The surface this nanobody covered on TonB, an energy transducer from Rhodospirillaceae, was made of β-strands, an adjoining helical segment and nearby loops, with hydrophobic side chains lying among positively charged ones. Every structure and every effect on binding described here came from computation, with no experiment behind it.

Target sequence, possibly a single domain: MIRSCARPPYPEGARHRGETGTVILNLKIDASGRLVDRAVVVSSGHARLDTAALNGLARCRFAPATRNGVPEPGWVKLRYVWTLD

Starting nanobody: QVQLQESGGGLVQAGGSLRLSCAASGNISSRYDMGWYRQAPGKERELVASIISRTVTNYADSVKGRFTISRDNAKNTVYLQMNSLKPEDTAVYYCAAIRIKRNTWTLFSADSVNYWGQGTQVTVSS

Computed backbone of the complex, before any changes:
């Protein structure tokens, strides 16, 4: 379902504040491969990091899920671990 | 290195239940997201269920409400409870582990799987 996904830049405000954490997103991809819904299911604990992950999806290319070779809508979860080391 | 071993497969009549287990070797359950995939003859391997962390689950639409994935980190084991089984659930079921990466995306797809189990056959008769 994910063809490619560039890493989002670390938000400067979060970097300067030493903010880190794990965000988990839920994405809905339609039968044509378009991202039609997105949500944070587990927050990193920091709004800047959560928003950066959501906005970073603009740098992703998606493909539809298939069932027996037929494209269909589907949900997929992604994890992003923000760390400063 | 991780080794995954499935158990609990077998033959069952439609409407029945099975519980699959996946025992993992090593001290890596906190470093991996886990899932179950299945493959019917002549078809692509497909995601059935995944568990991310201890609480975030994802299910194929075809199994929602019937299957439940769970994880016991103390036993280093992942389970798939399969209820209301249908003949179309007939497949080899594979346990899968995907390594958690830092400062990049971790995808829950077959192409991202680092370790597969050997598979366990589930056959649902009508």
């Amino acid at each position: 379902m994910i063809r490619s996904c560039a890493r989002p830049p670390y938000p400067e405000g979060a970097r300067h504040r030493g903010e880190t954490g794990t965000v988990i997103l839920n994405l809905k991809i339609d039968a044509s491969g378009r991202l039609v819904d997105r949500a944070v299911v587990v927050s990193s604990g920091h709004a800047r990091l959560d928003t950066a992950a959501l906005n970073g999806l603009a740098r992703c290319r998606f493909a539809p899920a298939t069932r027996n070779g037929v494209p269909e809508p589907g949900w997929v979860k992604l994890r992003y671990v923000w760390t400063l080391d | 290195q991780v080794q995954l071993q499935e158990s609990g497969g077998g033959l069952v009549q439609a409407g029945g239940s099975l519980r699959l287990s996946c025992a993992a070797s090593g001290n890596i359950s906190s470093r991996y997201d886990m899932g179950w995939y299945r493959q019917a003859p002549g078809k692509e391997r497909e995601l059935v269920a995944s568990i991310i962390s201890r609480t975030v689950t994802n299910y194929a639409d075809s199994v929602k409400g019937r299957f439940t994935i769970s994880r016991d980190n103390a036993k280093n084991t992942v389970y798939l409870q399969m209820n209301s089984l249908k003949p179309e659930d007939t497949a080899v079921y594979y346990c899968a582990a995907i390594r958690i990466k830092r400062n990049t995306w971790t995808l829950f797809s077959a192409d991202s799987v680092n370790y597969w189990g050997q598979g366990t056959q589930v056959t649902v008769s009508s």

Numbering runs sequentially along each chain and follows no antibody scheme. In the starting model, the binder's CDR3 ran along the target strand around Arg79, CDR2 rested on target Ile24 and Lys77, and CDR1 reached Arg79. Each variant was built on the incumbent, the best design up to that point, and compared with it. All mutations were in the binder.

## Variant 1: position 105

The CDR3 mutation p.Trp105Gln was predicted to bind more weakly than the starting design, which stayed the incumbent. The tryptophan had nestled among target Cys5, Pro8, Leu25, Ala53, Leu57, Leu78 and Tyr80 and hydrogen-bonded to the Ala6 backbone. The variant could not be placed reliably, but a smaller, polar glutamine would probably fill this hydrophobic pocket poorly.

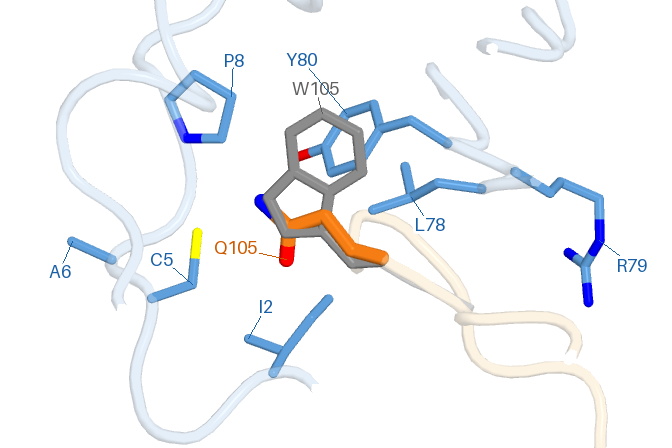
Close-up of p.Trp105Gln near target Cys5, Pro8, Leu78 and Tyr80, with the old side chain gray, the new one orange and target residues blue. Each close-up shows one of several predicted models, with close polar atoms joined by dashes; some don't hold up in repeat predictions, and the text doesn't count them.

## Variant 2: position 57

With p.Thr57Val in CDR2, the design scored about level with the incumbent and was not kept. The threonine had only grazed target Lys77, and valine made no lasting contact, although binder Asn58 gained a hydrogen bond to that lysine. Exchanging a hydroxyl for a methyl group seemed to matter little at the rim of the interface.

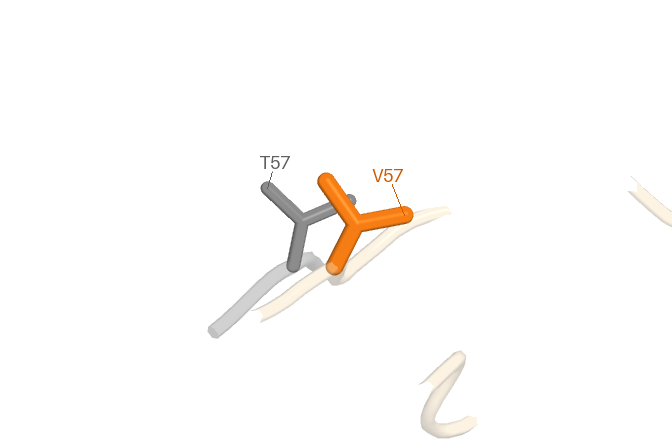
Close-up of p.Thr57Val, with no target residue near enough to be drawn.

## Variant 3: position 102

Introducing p.Arg102Pro into CDR3 left predicted binding essentially unchanged, so the incumbent stood. Proline kept the arginine's contact with target Thr83 but gave up its salt bridge to Asp85. Binder Leu107 gained packing against target Val76, while binder Thr104 and Phe108 drew away from target Arg7 and Leu78, respectively. The salt bridge appeared dispensable, as exposed ion pairs often are.

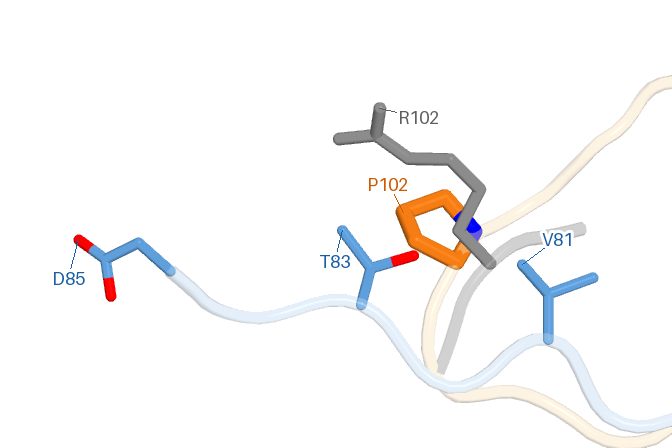
Close-up of p.Arg102Pro with target Val81, Thr83 and Asp85.

## Variant 4: positions 100 and 106

The CDR3 pair p.Ile100Arg and p.Thr106Tyr was expected to give a weaker binder and was dropped. Both original residues had lain against target Arg79, with Thr106 also bonded to it backbone to backbone. No dependable model of the new complex emerged. Charge repulsion from the added arginine or crowding by the tyrosine could have been responsible, but neither was tested alone.

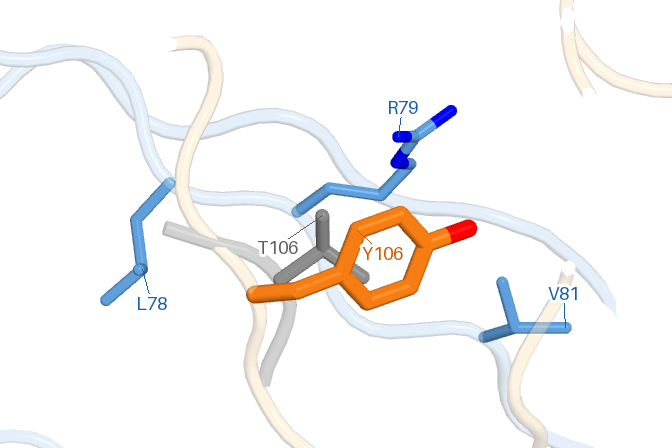
Close-up of p.Thr106Tyr with target Leu78, Arg79 and Val81.

## Variant 5: position 104

The variant carrying p.Thr104Phe in CDR3 scored much the same as the incumbent and was set aside. Phenylalanine leaned on target Arg7 just as threonine had. An aromatic ring can stack favorably on arginine, but here the extra bulk found no new partner.

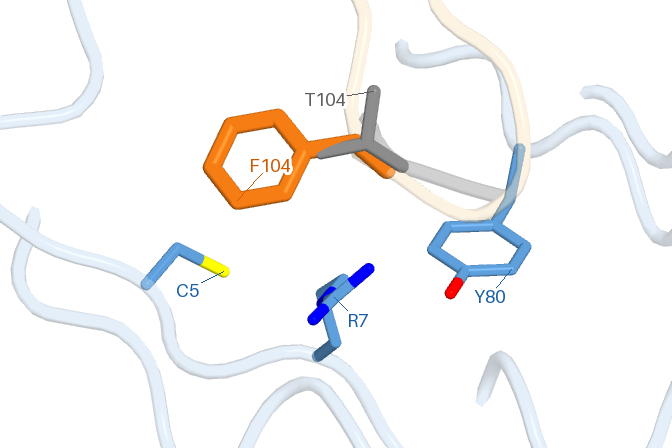
Close-up of p.Thr104Phe with target Cys5, Arg7 and Tyr80.

## Variant 6: position 106

On its own, p.Thr106Ser was predicted to bind about as tightly as the incumbent, which remained. Serine preserved the backbone pairing and packing with target Arg79 and added a hydrogen bond to it, while binder Phe108 lost touch with target Leu78. The threonine methyl group seemed unnecessary, and the added bond brought no net benefit.

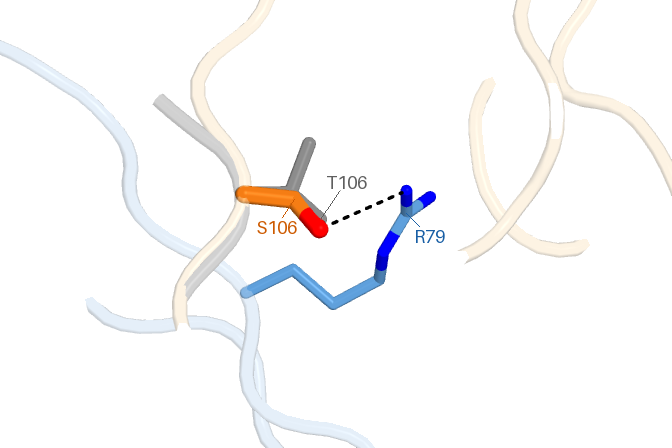
Close-up of p.Thr106Ser beside target Arg79.

## Variant 7: positions 33 and 105

Combining p.Asp33Trp in CDR1 with p.Trp105Asp in CDR3 produced a design that scored far below the incumbent and was discarded. Its position on the target was uncertain. The mutations removed both the salt bridge from binder Asp33 to target Arg79 and the indole that filled the pocket. Burying a carboxylate among leucines would be costly, in keeping with the glutamine result, though the bulky residue at 33 may also have contributed.

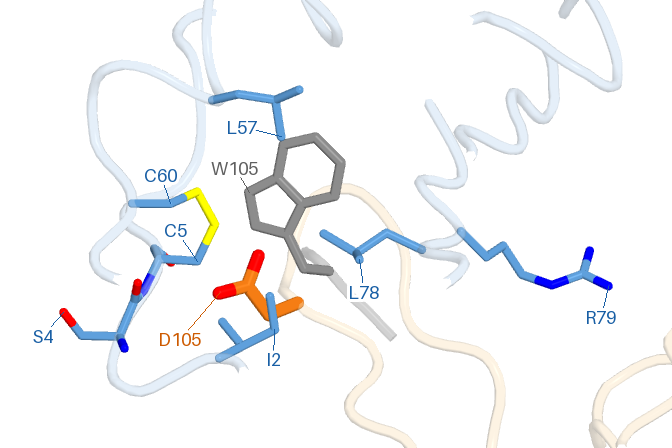
Close-up of p.Trp105Asp, laid onto the earlier design's pose, with target Cys5, Leu57, Cys60 and Leu78.

## Variant 8: positions 58 and 103

A design with p.Asn58Arg in CDR2 and p.Asn103Tyr in CDR3 was expected to be a much weaker binder and was not retained. Asn58 had rested on target Lys77, while Asn103 had hydrogen-bonded with target Tyr80, Val81 and Thr83. Without a trustworthy pose, the cause remained open: arginine might have repelled the lysine, or tyrosine might have been too large for that close polar network.

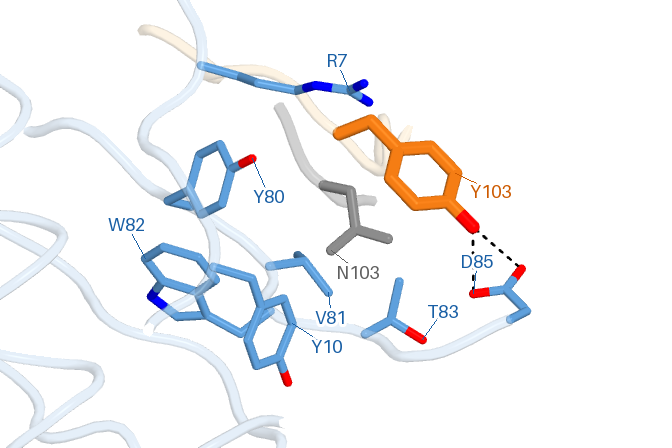
Close-up of p.Asn103Tyr with target Arg7, Tyr80, Val81 and Thr83.

## Variant 9: position 52

The CDR2 mutation p.Ile52Val made no appreciable difference to predicted binding and was not adopted. Isoleucine had packed against target Ile24 and Lys77, whereas the shorter valine merely brushed Thr22 and Arg79. Binder Phe108 also left target Leu78. New hydrogen bonds from binder Ser53 to target Thr22 and from binder Thr106 to target Arg79 may have offset these losses.

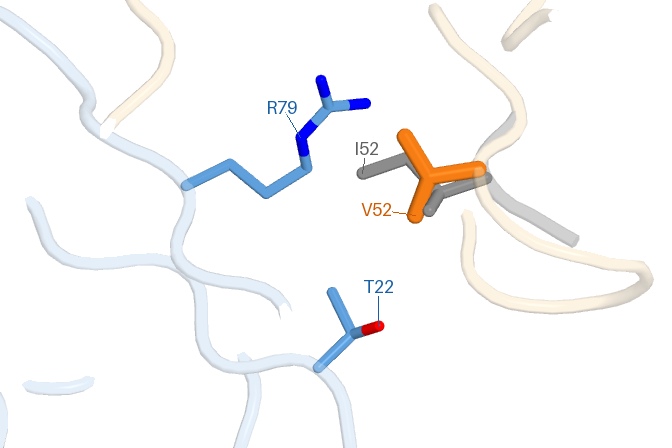
Close-up of p.Ile52Val with target Thr22 and Arg79, the old binder laid onto the new pose.

## Variant 10: positions 102 and 103

Together, p.Arg102Tyr and p.Asn103Ile were predicted to bind far more weakly, leaving the incumbent in place. The original CDR3 residues had bridged to target Asp85 and bonded along the Tyr80 to Thr83 stretch; their replacements yielded no reliable complex. Since proline had been tolerated at 102, suspicion fell on isoleucine, whose side chain cannot form hydrogen bonds. An effect of the tyrosine could not be excluded.

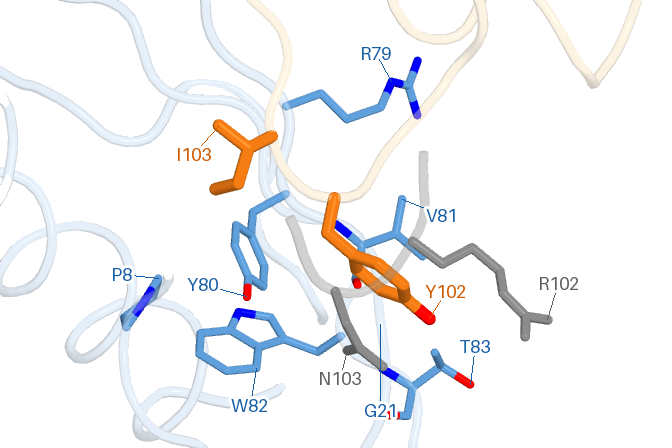
Close-up of p.Asn103Ile and p.Arg102Tyr, laid onto the earlier design's pose, with target Tyr80, Val81, Trp82 and Thr83.

## Variant 11: positions 33 and 52

Pairing p.Asp33Asn with p.Ile52Val scored on a par with the incumbent, and neither was carried forward. Neutral asparagine touched target Arg79 without the salt bridge, and valine traded Ile24 and Lys77 for a faint contact with Arg79. Binder Asn103 lost its packing on target Thr83. Hydrogen bonds gained from binder Tyr59 to target Lys77 and binder Thr106 to target Arg79 perhaps compensated.

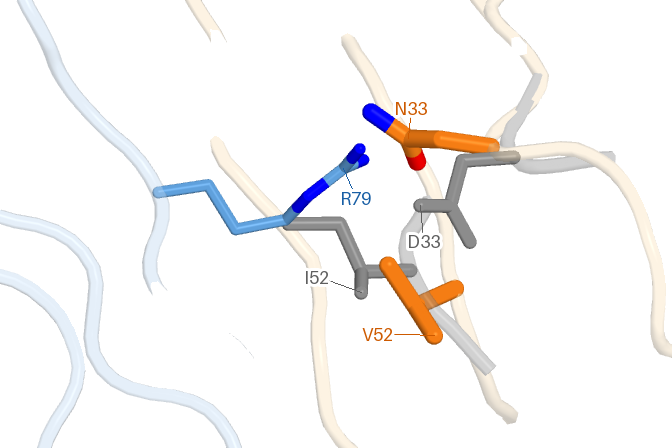
Close-up of p.Ile52Val and p.Asp33Asn around target Arg79, the old binder laid onto the new pose.

## Variant 12: positions 52 and 100

The double mutation p.Ile52Val and p.Ile100Val was expected to be neither a stronger nor a weaker binder, so the incumbent held. Val52 kept target Ile24 and exchanged Lys77 for Arg79, which Val100 now scarcely reached. Binder Asp33 packed against that arginine, and binder Ser53 bonded to target Thr22. The interface apparently absorbed modest trimming at both positions.

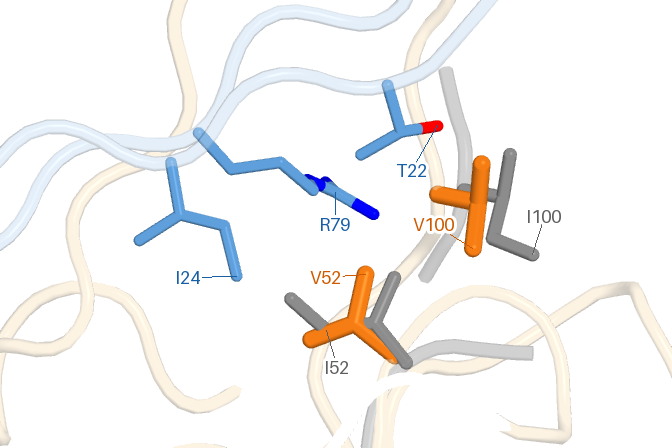
Close-up of p.Ile52Val and p.Ile100Val with target Thr22, Ile24 and Arg79, the old binder laid onto the new pose.

## Variant 13: position 102

With p.Arg102Asn, predicted binding again held steady, and the mutation was not kept. Asparagine stayed against target Thr83 without bridging to Asp85, while binder Asn103 lost its own packing on Thr83. This supported the inference that position 102 needed no positive charge.

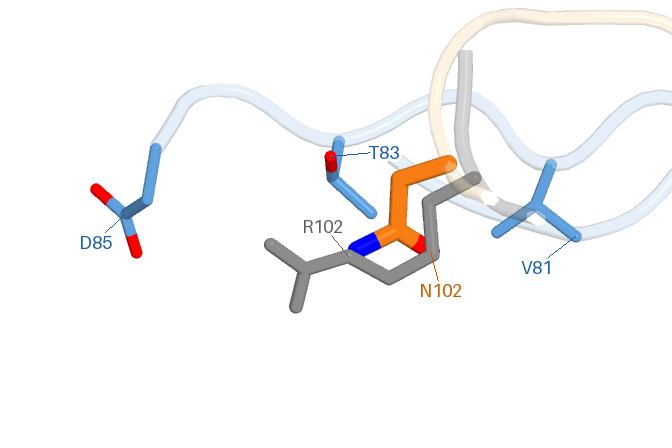
Close-up of p.Arg102Asn with target Val81, Thr83 and Asp85.

## Variant 14: position 106

The mutation p.Thr106Gln was predicted to bind more tightly, and this variant became the incumbent. Glutamine retained the backbone pairing with target Arg79 and replaced threonine's packing with a hydrogen bond to the same residue. Serine had also bonded to Arg79 without benefit, so the bond alone did not explain the gain. The longer, flexible amide may have met the arginine with better geometry.

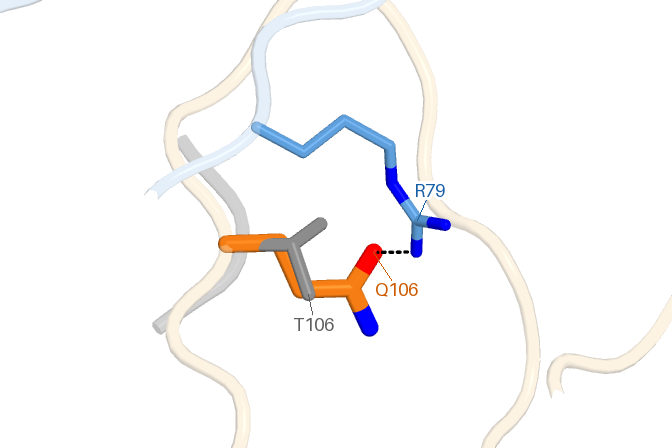
Close-up of p.Thr106Gln beside target Arg79.

## Variant 15: positions 100 and 102

Adding p.Ile100Tyr and p.Arg102His to the Gln106 design gave a variant that scored above it and took over as incumbent. Position 100 shifted its contact from target Arg79 to Val81, a hydrophobic surface suited to an aromatic ring. Histidine kept the arginine's packing on target Val81 and Thr83 but lost the Asp85 salt bridge.

CDR2 also resettled: binder Ile52 reached target Arg79, binder Asn58 reached target Ile24, and binder Val56 moved from target Val42 to Thr22. Hydrogen bonds from binder Asn103 to target Thr83 and binder Gln106 to target Arg79 disappeared. The gain belonged to the pair, since neither mutation was tried alone.

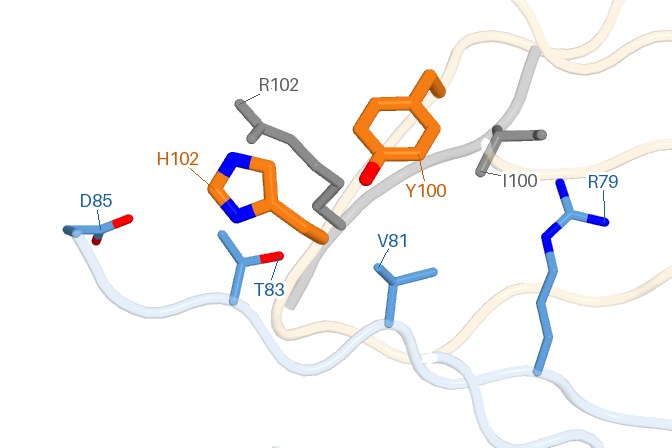
Close-up of p.Arg102His and p.Ile100Tyr with target Arg79, Val81, Thr83 and Asp85.

## Variant 16: position 105

The variant with p.Trp105Tyr was expected to be a weaker binder than the incumbent and was rejected. Tyrosine still occupied the pocket, newly touching target Gly56 and Cys60 and hydrogen-bonding to the backbone of Ala53 and Leu57, and binder Phe108 gained target Leu78. However, the Leu25 contact and Ala6 backbone bond were gone. The broader indole probably fitted better, and the tyrosine hydroxyl's bonds may not have repaid the cost of burying it.

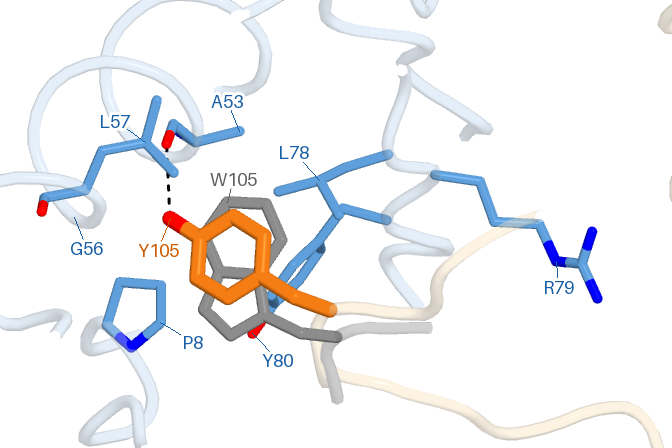
Close-up of p.Trp105Tyr with target Pro8, Ala53, Leu57, Leu78 and Tyr80.

## Variant 17: position 102

With p.His102Pro, the design was predicted to bind more tightly and became the incumbent, retaining Tyr100 and Gln106. Proline touched target Thr83 but not Val81, so its direct contacts did not account for the improvement. Elsewhere, binder Asn103 regained its hydrogen bond to target Thr83, the binder's Leu107 backbone bonded to target Arg79, and binder Phe108 packed on target Leu78.

Proline restricts the backbone and may have steadied CDR3 in a useful shape. It had made no difference when replacing arginine in the starting design, so its value seemed to depend on its neighbors or on the residue it replaced.

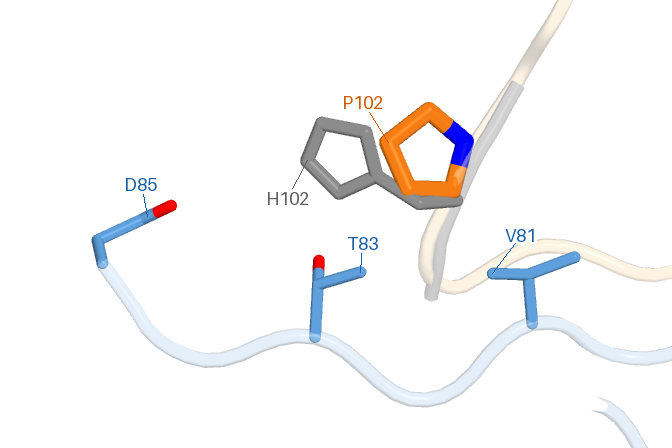
Close-up of p.His102Pro with target Val81, Thr83 and Asp85.

## Variant 18: position 100

Introducing p.Tyr100Phe gave a design that scored about even with the incumbent, so tyrosine stayed. Both rings lay against target Val81, suggesting that the hydroxyl added little. Binder Lys64 came close to the like-charged target Lys77, with no evident net penalty.

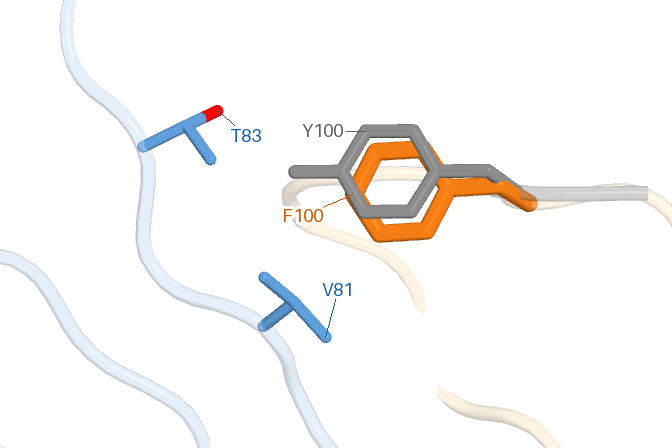
Close-up of p.Tyr100Phe with target Val81 and Thr83.

## Variant 19: positions 33 and 108

The combination of p.Asp33Asn in CDR1 and p.Phe108Tyr in CDR3 was predicted to bind much more weakly and did not displace the incumbent. Asparagine kept only a glancing contact with target Arg79 in place of the salt bridge. Tyrosine preserved the packing on target Ile24, Lys77, Leu78 and Arg79, adding backbone pairing with Lys77 and a hydrogen bond to Arg79. Binder Asn58 also packed on target Lys77.

Meanwhile, binder Ser53, Asn103 and Leu107 lost hydrogen bonds to target Thr22, Thr83 and Arg79, respectively. Asn33 had been tolerated in variant 11, so either the new hydroxyl was disruptive, the salt bridge mattered more in this background, or both.

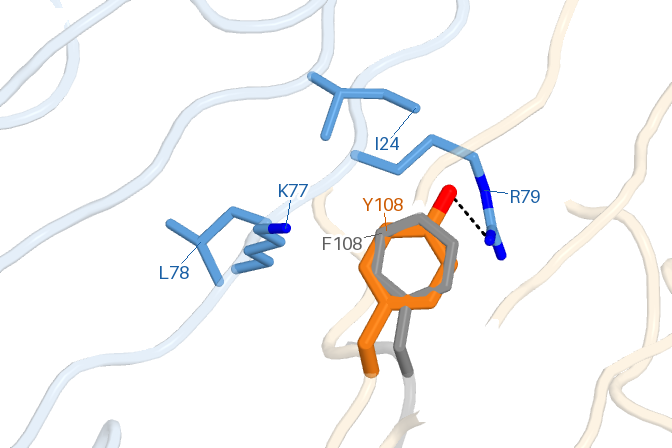
Close-up of p.Phe108Tyr with target Ile24, Lys77, Leu78 and Arg79.

## The resulting design

The best design overall was variant 17, which differed from the start by p.Ile100Tyr, p.Arg102Pro and p.Thr106Gln, all in CDR3. It scored far above the starting nanobody, and its interface was modelled with confidence.

Final sequence: QVQLQESGGGLVQAGGSLRLSCAASGNISSRYDMGWYRQAPGKERELVASIISRTVTNYADSVKGRFTISRDNAKNTVYLQMNSLKPEDTAVYYCAAIRYKPNTWQLFSADSVNYWGQGTQVTVSS

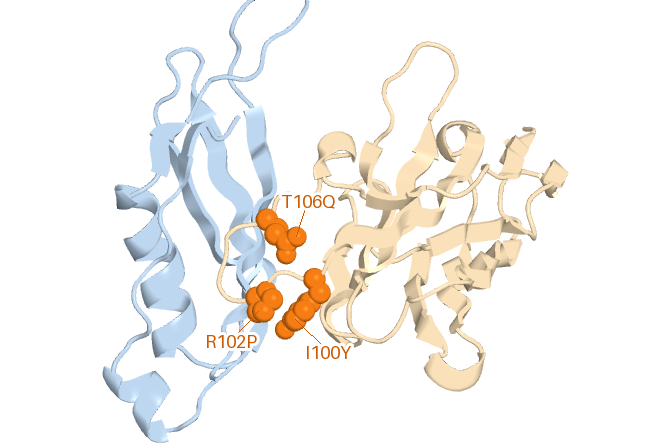
The whole final complex, with the target pale blue, the binder pale orange and the side chains that differ from the start as orange spheres.

The predictions favored a binder that filled the target's hydrophobic pocket around Pro8, Leu25, Leu57 and Tyr80 with tryptophan at 105, and followed the target strand from Arg79 onward with backbone hydrogen bonds from positions 103, 106 and 107. They favored glutamine at 106 and, in its company, an aromatic ring at 100 against target Val81 and a proline at 102. Asn103, Phe108 and Asp33, opposite target Arg79, looked safest left alone, although they were altered only in pairs. Binder positions 52, 57 and 104 tolerated the substitutions tried, and no salt bridge to target Asp85 was needed.

The clearest thing to avoid was a smaller or more polar residue at 105. Paired mutations also cautioned against bulky or hydrophobic replacements at 103, added positive charge near target Lys77 and Arg79, and neutralizing Asp33 while adding a hydroxyl at 108. Extra hydrogen bonds alone were a poor guide to tighter predicted binding.